Design review of an antibody Fv against a Sphingobium RadC-like JAB domain protein

The target is a RadC-like JAB domain-containing protein from Sphingobium, and the sequence used may be one domain of it. The site is a largely hydrophobic patch of beta strands and the loops beside them.

Target sequence: MRPQSPSWTKYLQCNEESPERAAIFFANHRAAIIDIWMIEGTKHSVSLPVKDIVQKSRHLRACQIMVIHTHPSGNPNPSPQDVTMTRLLAARLRQQRQRLTDHIILTHNRYFSFRSNRML

Starting Fv: VH: EVQLVESGGGLVQPGGSLRLSCAASGFTINSNFMHWVRQAPGQGLEWVAYIRKSSSVISYADSVKGRFTISADTSKNTAYLQMNSLRAEDTAVYYCARVIYTLEGSDITAYIDYWGQGTLVTVSS VL: DIQMTQSPSSLSASVGDRVTITCRASQSIGNWLAWYQQKPGKAPKLLIYSATTLHSGVPSRFSGSRSGTDFTLTISSLQPEDFATYYCQQGSIGVEEITFGQGTKVEIK

Predicted starting complex, target first:
């Protein structure tokens, strides 16, 4: 029996002992959020499950997707893997006429936005 | 037609328990954000808790954390608020609400598009 | 934690008056503010969301505006059915809690 998940806001708050975590937000054509998917990684990484996100987005008939993930290390900059997976996700969503609106990397006191840094 | 109907309110002594129900029709609660908001007599509105069952997300206001438990039964399309260790300050009309969260760029915001009629909880000796 | 401060806490007005209610956020919340009307013994109902967007079925005499962290609900010509208590509400997912103002009671003069 699995314990009930915490709120997504608390789930994404991190300290040095936290694993990397992600939340994926799926929204419809009116920008209303219709689902949230929370993913836990290791202390050093979280892998975006691009195939599963694309499948879920298609099942939900989503229009917009946003990703928030955490870096407990305190470094808000994306890794090369973060950049590669983000671009792949955006391309795959575009193929089904959906949009990755942003990918946000959070630390306890900073953030990085792919869209604001022109990396989408 | 969207409807939310609360039930389960009543008179209870301090330290007691009650379970509130919010029966929904016109939409599926599983994939929606269901909230409880309360209003003490003659007072304003205070958010209590929310659940989105399909995403396994739950949150509580600090004033009720550890005493109240929110849940949902998708087969009955009903949300619940289990209230334990009740205090006089928990006396209020409890409203069930559906909240719409919107995504705009990197922003996520919320508003309530439907309210139930409310159910009164009175905690007194 | 974001606090919403409404003013005034109450006001008296006559049918036909222009009524203005203000809500101030303790920090920036963008346009993410909603207004609700509540009549005695009834649940609140949504009037305006996203600071300025009129909810379906709400009369056009209601309008919302924003200046920085100050938000205003205006009733251009008060009608008998508008005597009620009005609440502002913020809710950003970055601030998970939904926060309401204290309310403004609009009474008949």

Every structure here is a prediction, and every outcome is inferred from those structures, with nothing measured. HC and LC mark the antibody's heavy and light chains, and numbering is sequential along each chain.

At the start, CDR-H3 lays HC L103 and HC I108 over a patch formed by target F25, A27, I33 and M66, and hydrogen bonds to target A31, I33, T101 and D102. CDR-H2 meets the strand from target I34 to M38. The starting design is the first lead, and each candidate is made from the current lead and compared with it.

1. Consider R to Y at HC position 52, in CDR-H2. Relative to the current lead, predicted affinity is lowered. The arginine hydrogen bonds to the backbone of target I34 and forms a salt bridge with target D35. Tyrosine keeps the hydrogen bond but only rests against D35. The pose also shifts, bringing HC K65 near the like charge of target K10. The altered contact with D35 may contribute, but its effect cannot be separated from the shift. The substitution is dropped.

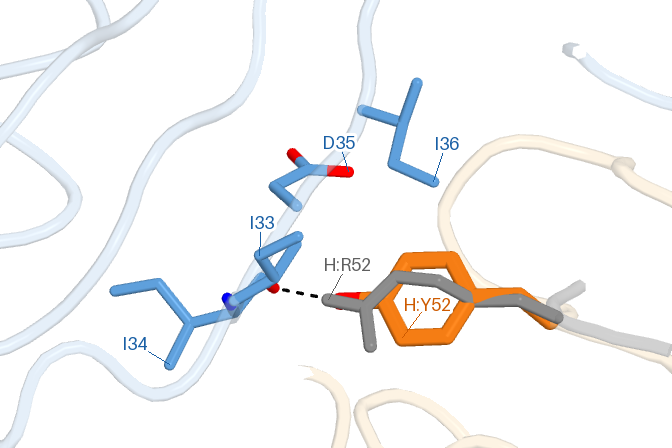
R to Y at HC position 52 beside target I33 to I36, with the old side chain in gray, the new one in orange and target residues in blue. Here and below, any dashes link polar atoms that lie close in one sampled model; the text follows the consensus of the predictions, so the two can differ.

2. Combining F to L at HC position 33, L to F at HC position 103 and G to R at HC position 105 appears to impair predicted binding severely. In the lead, HC F33 of CDR-H1 covers target I33 and I36. In CDR-H3, HC L103 sits against target A27 and M66 and pairs backbones with A31, while the HC G105 backbone bonds to target T101. The candidate cannot be placed reliably, so its contacts are unknown. Larger side chains may crowd the CDR-H3 tip, but no single substitution can be blamed, and none is kept.

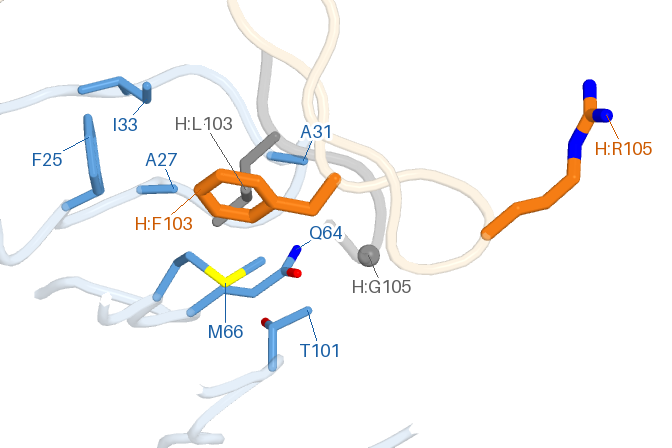
L to F at HC position 103 and G to R at HC position 105, with target F25, A27, A31, M66 and T101.

3. With G to A at LC position 94, in CDR-L3, predicted binding is roughly preserved. Glycine has no consistent target contact, and alanine only grazes target W8 and T9. The pose shifts, losing the hydrogen bonds from HC S55 to the target I36 backbone and from HC G105 to target T101. The added methyl group brings no evident net benefit, and the lead stands.

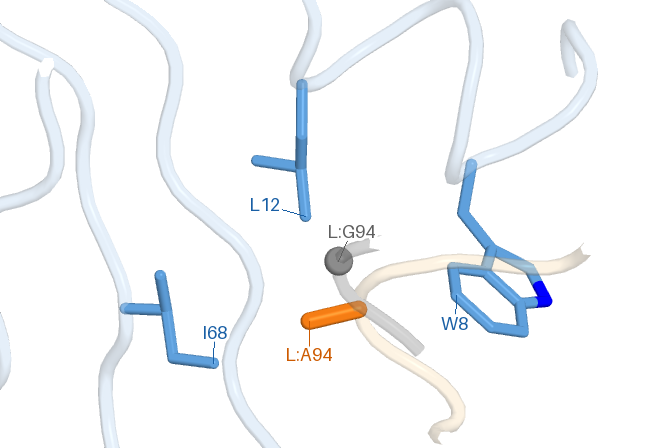
G to A at LC position 94 with target W8, L12 and I68, the old binder overlaid on the new pose.

4. For the variant with S to Y at LC position 92 and G to A at LC position 94, predicted affinity improves. Neither original CDR-L3 residue holds a steady contact. Tyrosine now brushes target Q4 and alanine brushes target S7, while a shift in pose brings HC T102 against target A32. Since alanine alone is neutral, the tyrosine or the pairing probably matters. Such light contacts explain little, and the gain may come from how the Fv sits. This candidate becomes the current lead.

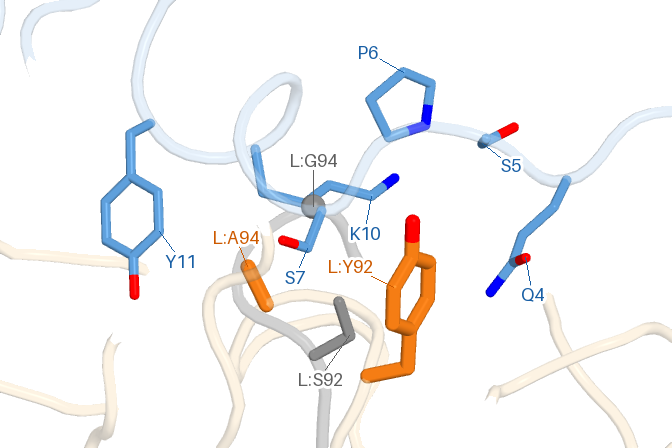
S to Y at LC position 92 and G to A at LC position 94 with target Q4 to S7, K10 and Y11, the old binder overlaid on the new pose.

5. Per the model, T to L at HC position 102, in CDR-H3, probably enhances recognition of the target. Threonine touches target A31 and A32, whereas leucine rests on A32, and HC S106 recovers the hydrogen bond to target D102 seen at the start. A nonpolar side chain plausibly suits this alanine pair better than a hydroxyl does, and it may help seat the rest of the loop. The leucine is carried forward.

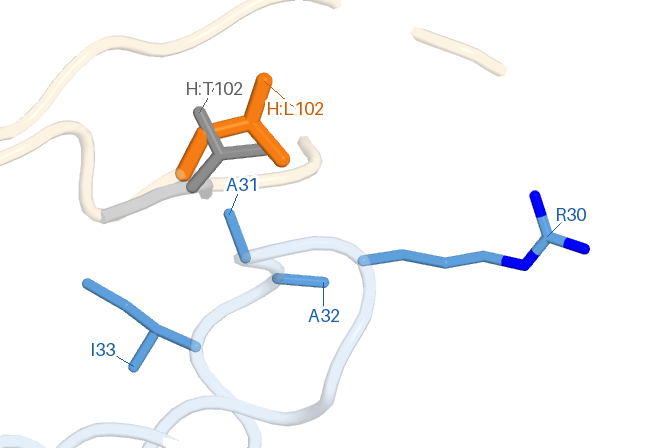
T to L at HC position 102 beside target R30, A31, A32 and I33.

6. Consider R to Y at HC position 52, now in the updated lead. Predicted affinity is again lowered. Tyrosine retains the bond to the target I34 backbone and replaces the salt bridge to target D35 with simple contact. This time the pose holds, which points to a local cost, perhaps from setting a bulky phenol where arginine complements the acid. Arginine stays.

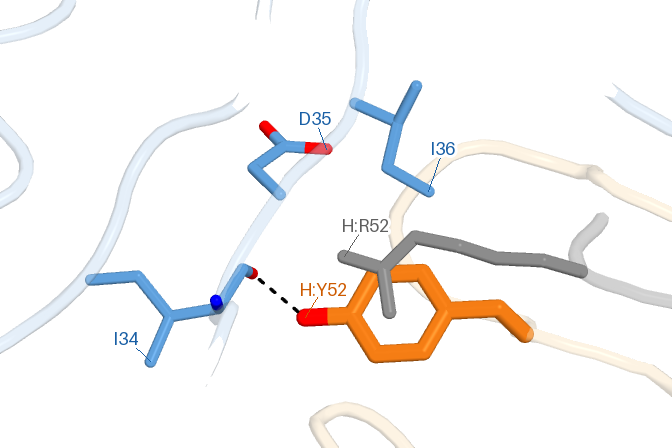
R to Y at HC position 52 beside target I34, D35 and I36.

7. Changing I to H at HC position 108, in CDR-H3, appears to impair predicted binding severely. In the current lead, isoleucine nestles among target W8, F25, I33 and M66. With histidine, no dependable pose emerges. A flat, polar imidazole is probably a poor fit for this greasy hollow. Because the substitution is made alone, it marks this position as sensitive, and isoleucine is retained.

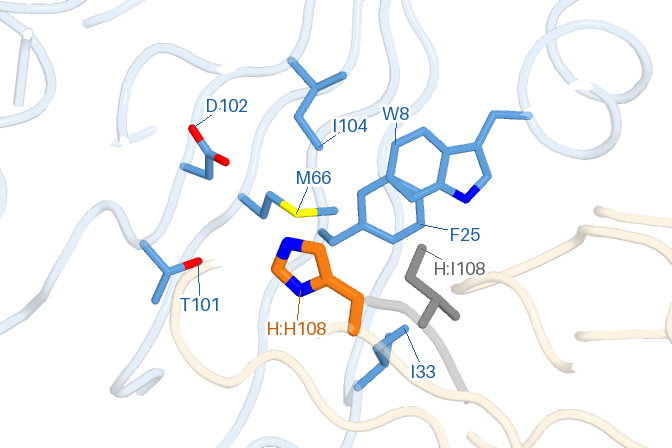
I to H at HC position 108, with target W8, F25, I33, M66 and I104.

8. In the mutant with R to F at HC position 52 and D to E at HC position 107, predicted binding is about the same. Phenylalanine gives up both the I34 hydrogen bond and the D35 salt bridge, lying instead against target D35 and I36 in a shifted pose. Neither acid at HC 107, in CDR-H3, makes a steady contact. The salt bridge therefore seems dispensable here, and its loss cannot fully explain the tyrosine results. Contact with I36 may compensate, though the second substitution leaves this uncertain. The lead is unchanged.

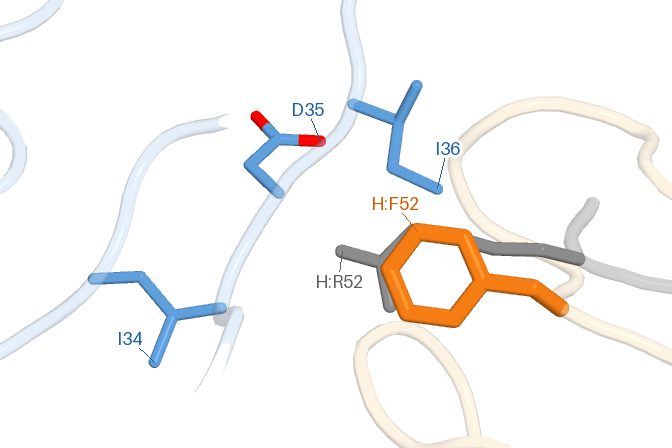
R to F at HC position 52 beside target I34, D35 and I36.

9. For the variant with Y to M at HC position 101 and D to M at HC position 107, predicted affinity holds steady. At 101, in CDR-H3, methionine keeps both the backbone pairing and the side-chain contact with target I33, suggesting that the ring is not essential. Methionine at 107 reaches target P3, where aspartate has no steady partner. The pose shifts, however, and HC S106 loses its bond to target D102 while HC I108 leaves target W8. Gains and losses may cancel, and neither substitution is kept.

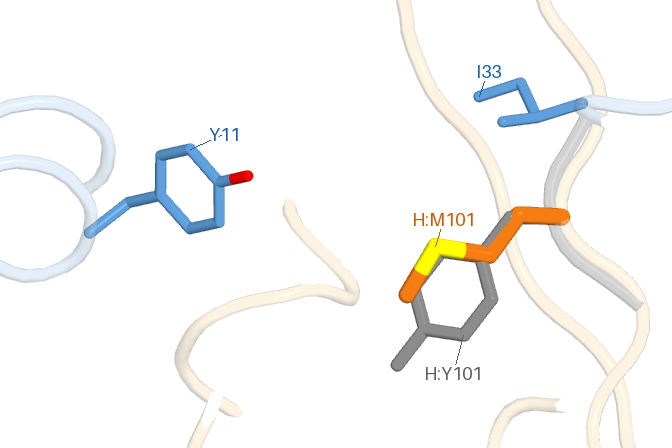
Y to M at HC position 101, with target Y11 and I33.

10. Per the model, F to W at HC position 33 with E to Q at LC position 96 probably leaves recognition of the target intact. Phenylalanine contacts target I36. Tryptophan keeps that contact, reaches target W8 and hydrogen bonds to the target I33 backbone. Glutamine, in CDR-L3, skims target T9, where glutamate has no steady contact. HC I108 loses W8, so the larger ring may simply trade one W8 contact for another. The lead stands.

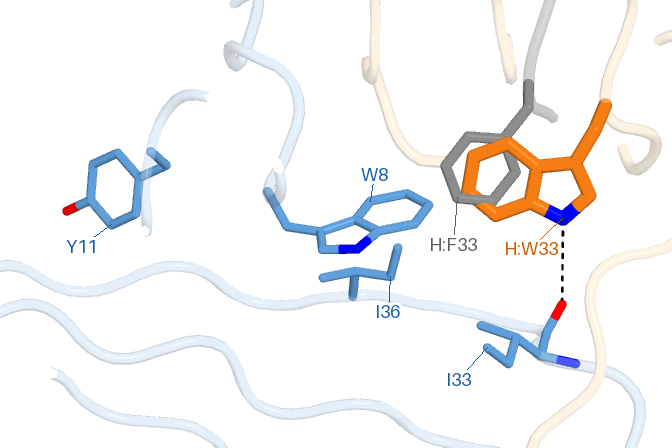
F to W at HC position 33, with target W8, Y11, I33 and I36.

11. Consider V to I at HC position 57, G to N at LC position 30 and I to V at LC position 93. Relative to the current lead, predicted affinity is raised. In CDR-H2, valine touches only target M38, while isoleucine also reaches target S7, W8 and I36. Neighboring HC I58 gains contact with target Q4 and a backbone pairing with S5, and HC F33 meets W8. In CDR-L3, LC 93 goes from grazing target W8 and T9 to a backbone hydrogen bond with W8. LC 30, in CDR-L1, has no steady contact either way. The set seems to secure the target's N-terminal segment, although no member is tested alone. All three are carried forward.

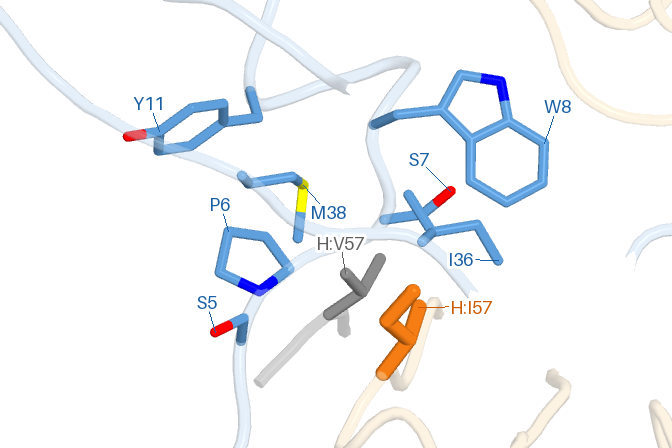
V to I at HC position 57, with target S5 to W8, I36 and M38.

12. Together, L to A at HC position 102, S to N at HC position 106 and I to L at HC position 108 appear to impair predicted binding severely. Alanine only skims the target A31 and A32 that leucine covers. Asparagine loses serine's hydrogen bond to target D102, and leucine at 108 keeps target W8 but loses F25 and M66. HC L103 picks up target F25 and I33, but HC F33, R52 and I57 lose close contact with target W8, I34 and S7, respectively. CDR-H3 seems to lose its fit, with blame impossible to divide. The candidate is dropped.

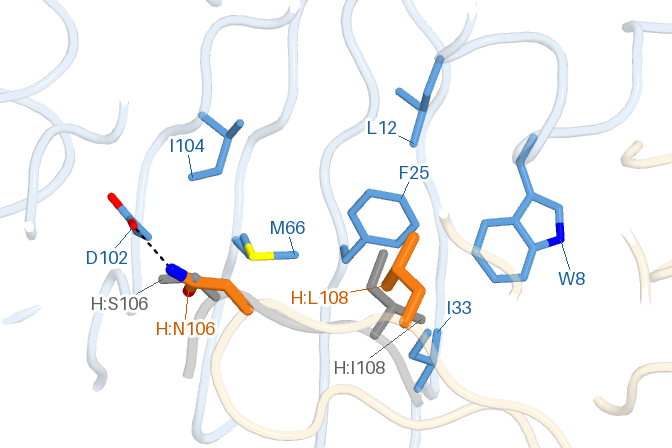
S to N at HC position 106 and I to L at HC position 108, with target W8, F25, M66, D102 and I104.

13. With N to D at LC position 31, in CDR-L1, predicted binding is preserved. Neither residue contacts the target consistently, so the added negative charge presumably faces solvent. The lead stands.

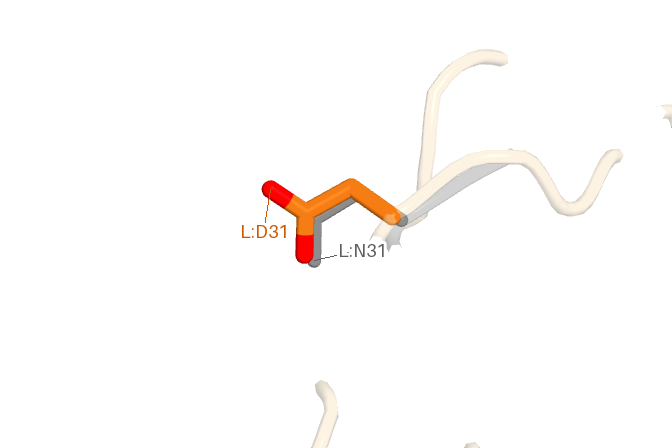
N to D at LC position 31, with no target residue close enough to be drawn.

14. For the variant with R to F at HC position 52, S to G at HC position 56 and E to D at LC position 96, predicted affinity holds steady. In this lead, arginine bonds to the target I34 backbone but no longer forms the D35 salt bridge. Phenylalanine exchanges that bond for contact along target I34 to I36. Glycine, in CDR-H2, keeps a backbone bond to target S5 but loses serine's hold on target R2. Either acid at LC 96 only brushes target T9. Elsewhere, HC F33 meets target I33, HC S55 bonds to the I36 backbone and HC S106 meets I104, perhaps offsetting the losses. None of the substitutions is kept.

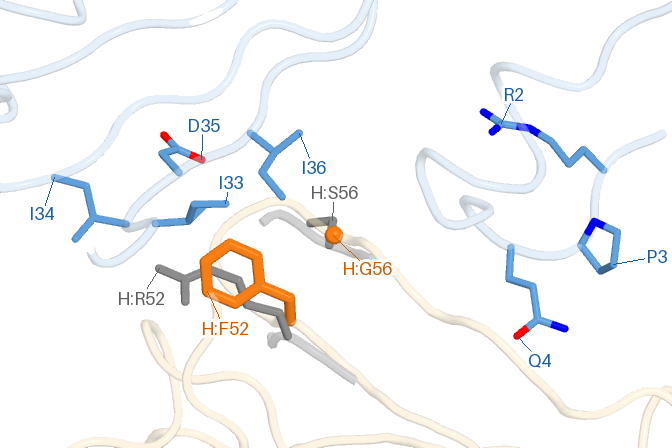
R to F at HC position 52 and S to G at HC position 56, with target R2 to Q4 and I33 to I36.

The best design overall is candidate 11, predicted to bind far better than the start and with a confidently modelled interface. It carries V to I at HC 57, T to L at HC 102, G to N at LC 30, S to Y at LC 92, I to V at LC 93 and G to A at LC 94.

Final Fv: VH: EVQLVESGGGLVQPGGSLRLSCAASGFTINSNFMHWVRQAPGQGLEWVAYIRKSSSIISYADSVKGRFTISADTSKNTAYLQMNSLRAEDTAVYYCARVIYLLEGSDITAYIDYWGQGTLVTVSS VL: DIQMTQSPSSLSASVGDRVTITCRASQSINNWLAWYQQKPGKAPKLLIYSATTLHSGVPSRFSGSRSGTDFTLTISSLQPEDFATYYCQQGYVAVEEITFGQGTKVEIK

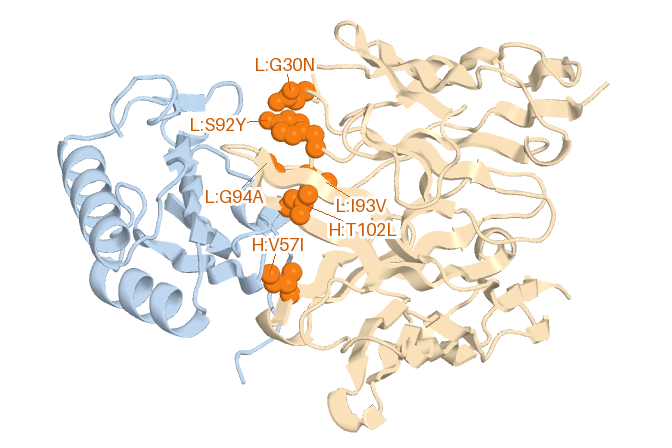
The final complex, with the target in pale blue, the binder in pale orange and side chains that differ from the start as orange spheres.

The predictions favor a CDR-H3 with closely fitted aliphatic side chains. The best-supported choices are isoleucine at HC 108 against target W8, F25 and M66, and leucine at HC 102 over target A31 and A32. The loop's other anchors are HC L103 against target A27 and M66, HC G105 and S106 bonding to target T101 and D102, and backbone pairings with target A31 and I33. The predictions also favor engaging the target's N-terminal segment, with an aromatic HC 33 and isoleucine at HC 57 against W8 and I36, backbone bonds from HC 56 and 58, and backbone bonds from LC 93 and 94 to W8. LC Y92 is worth keeping with LC A94, though its role is unclear. Arginine suits HC 52, phenylalanine is tolerated there alongside other substitutions, and HC 101, HC 107, LC 31 and LC 96 seem permissive. The predictions argue against tyrosine at HC 52, histidine at HC 108, and reshaping several of the CDR-H3 anchors at once.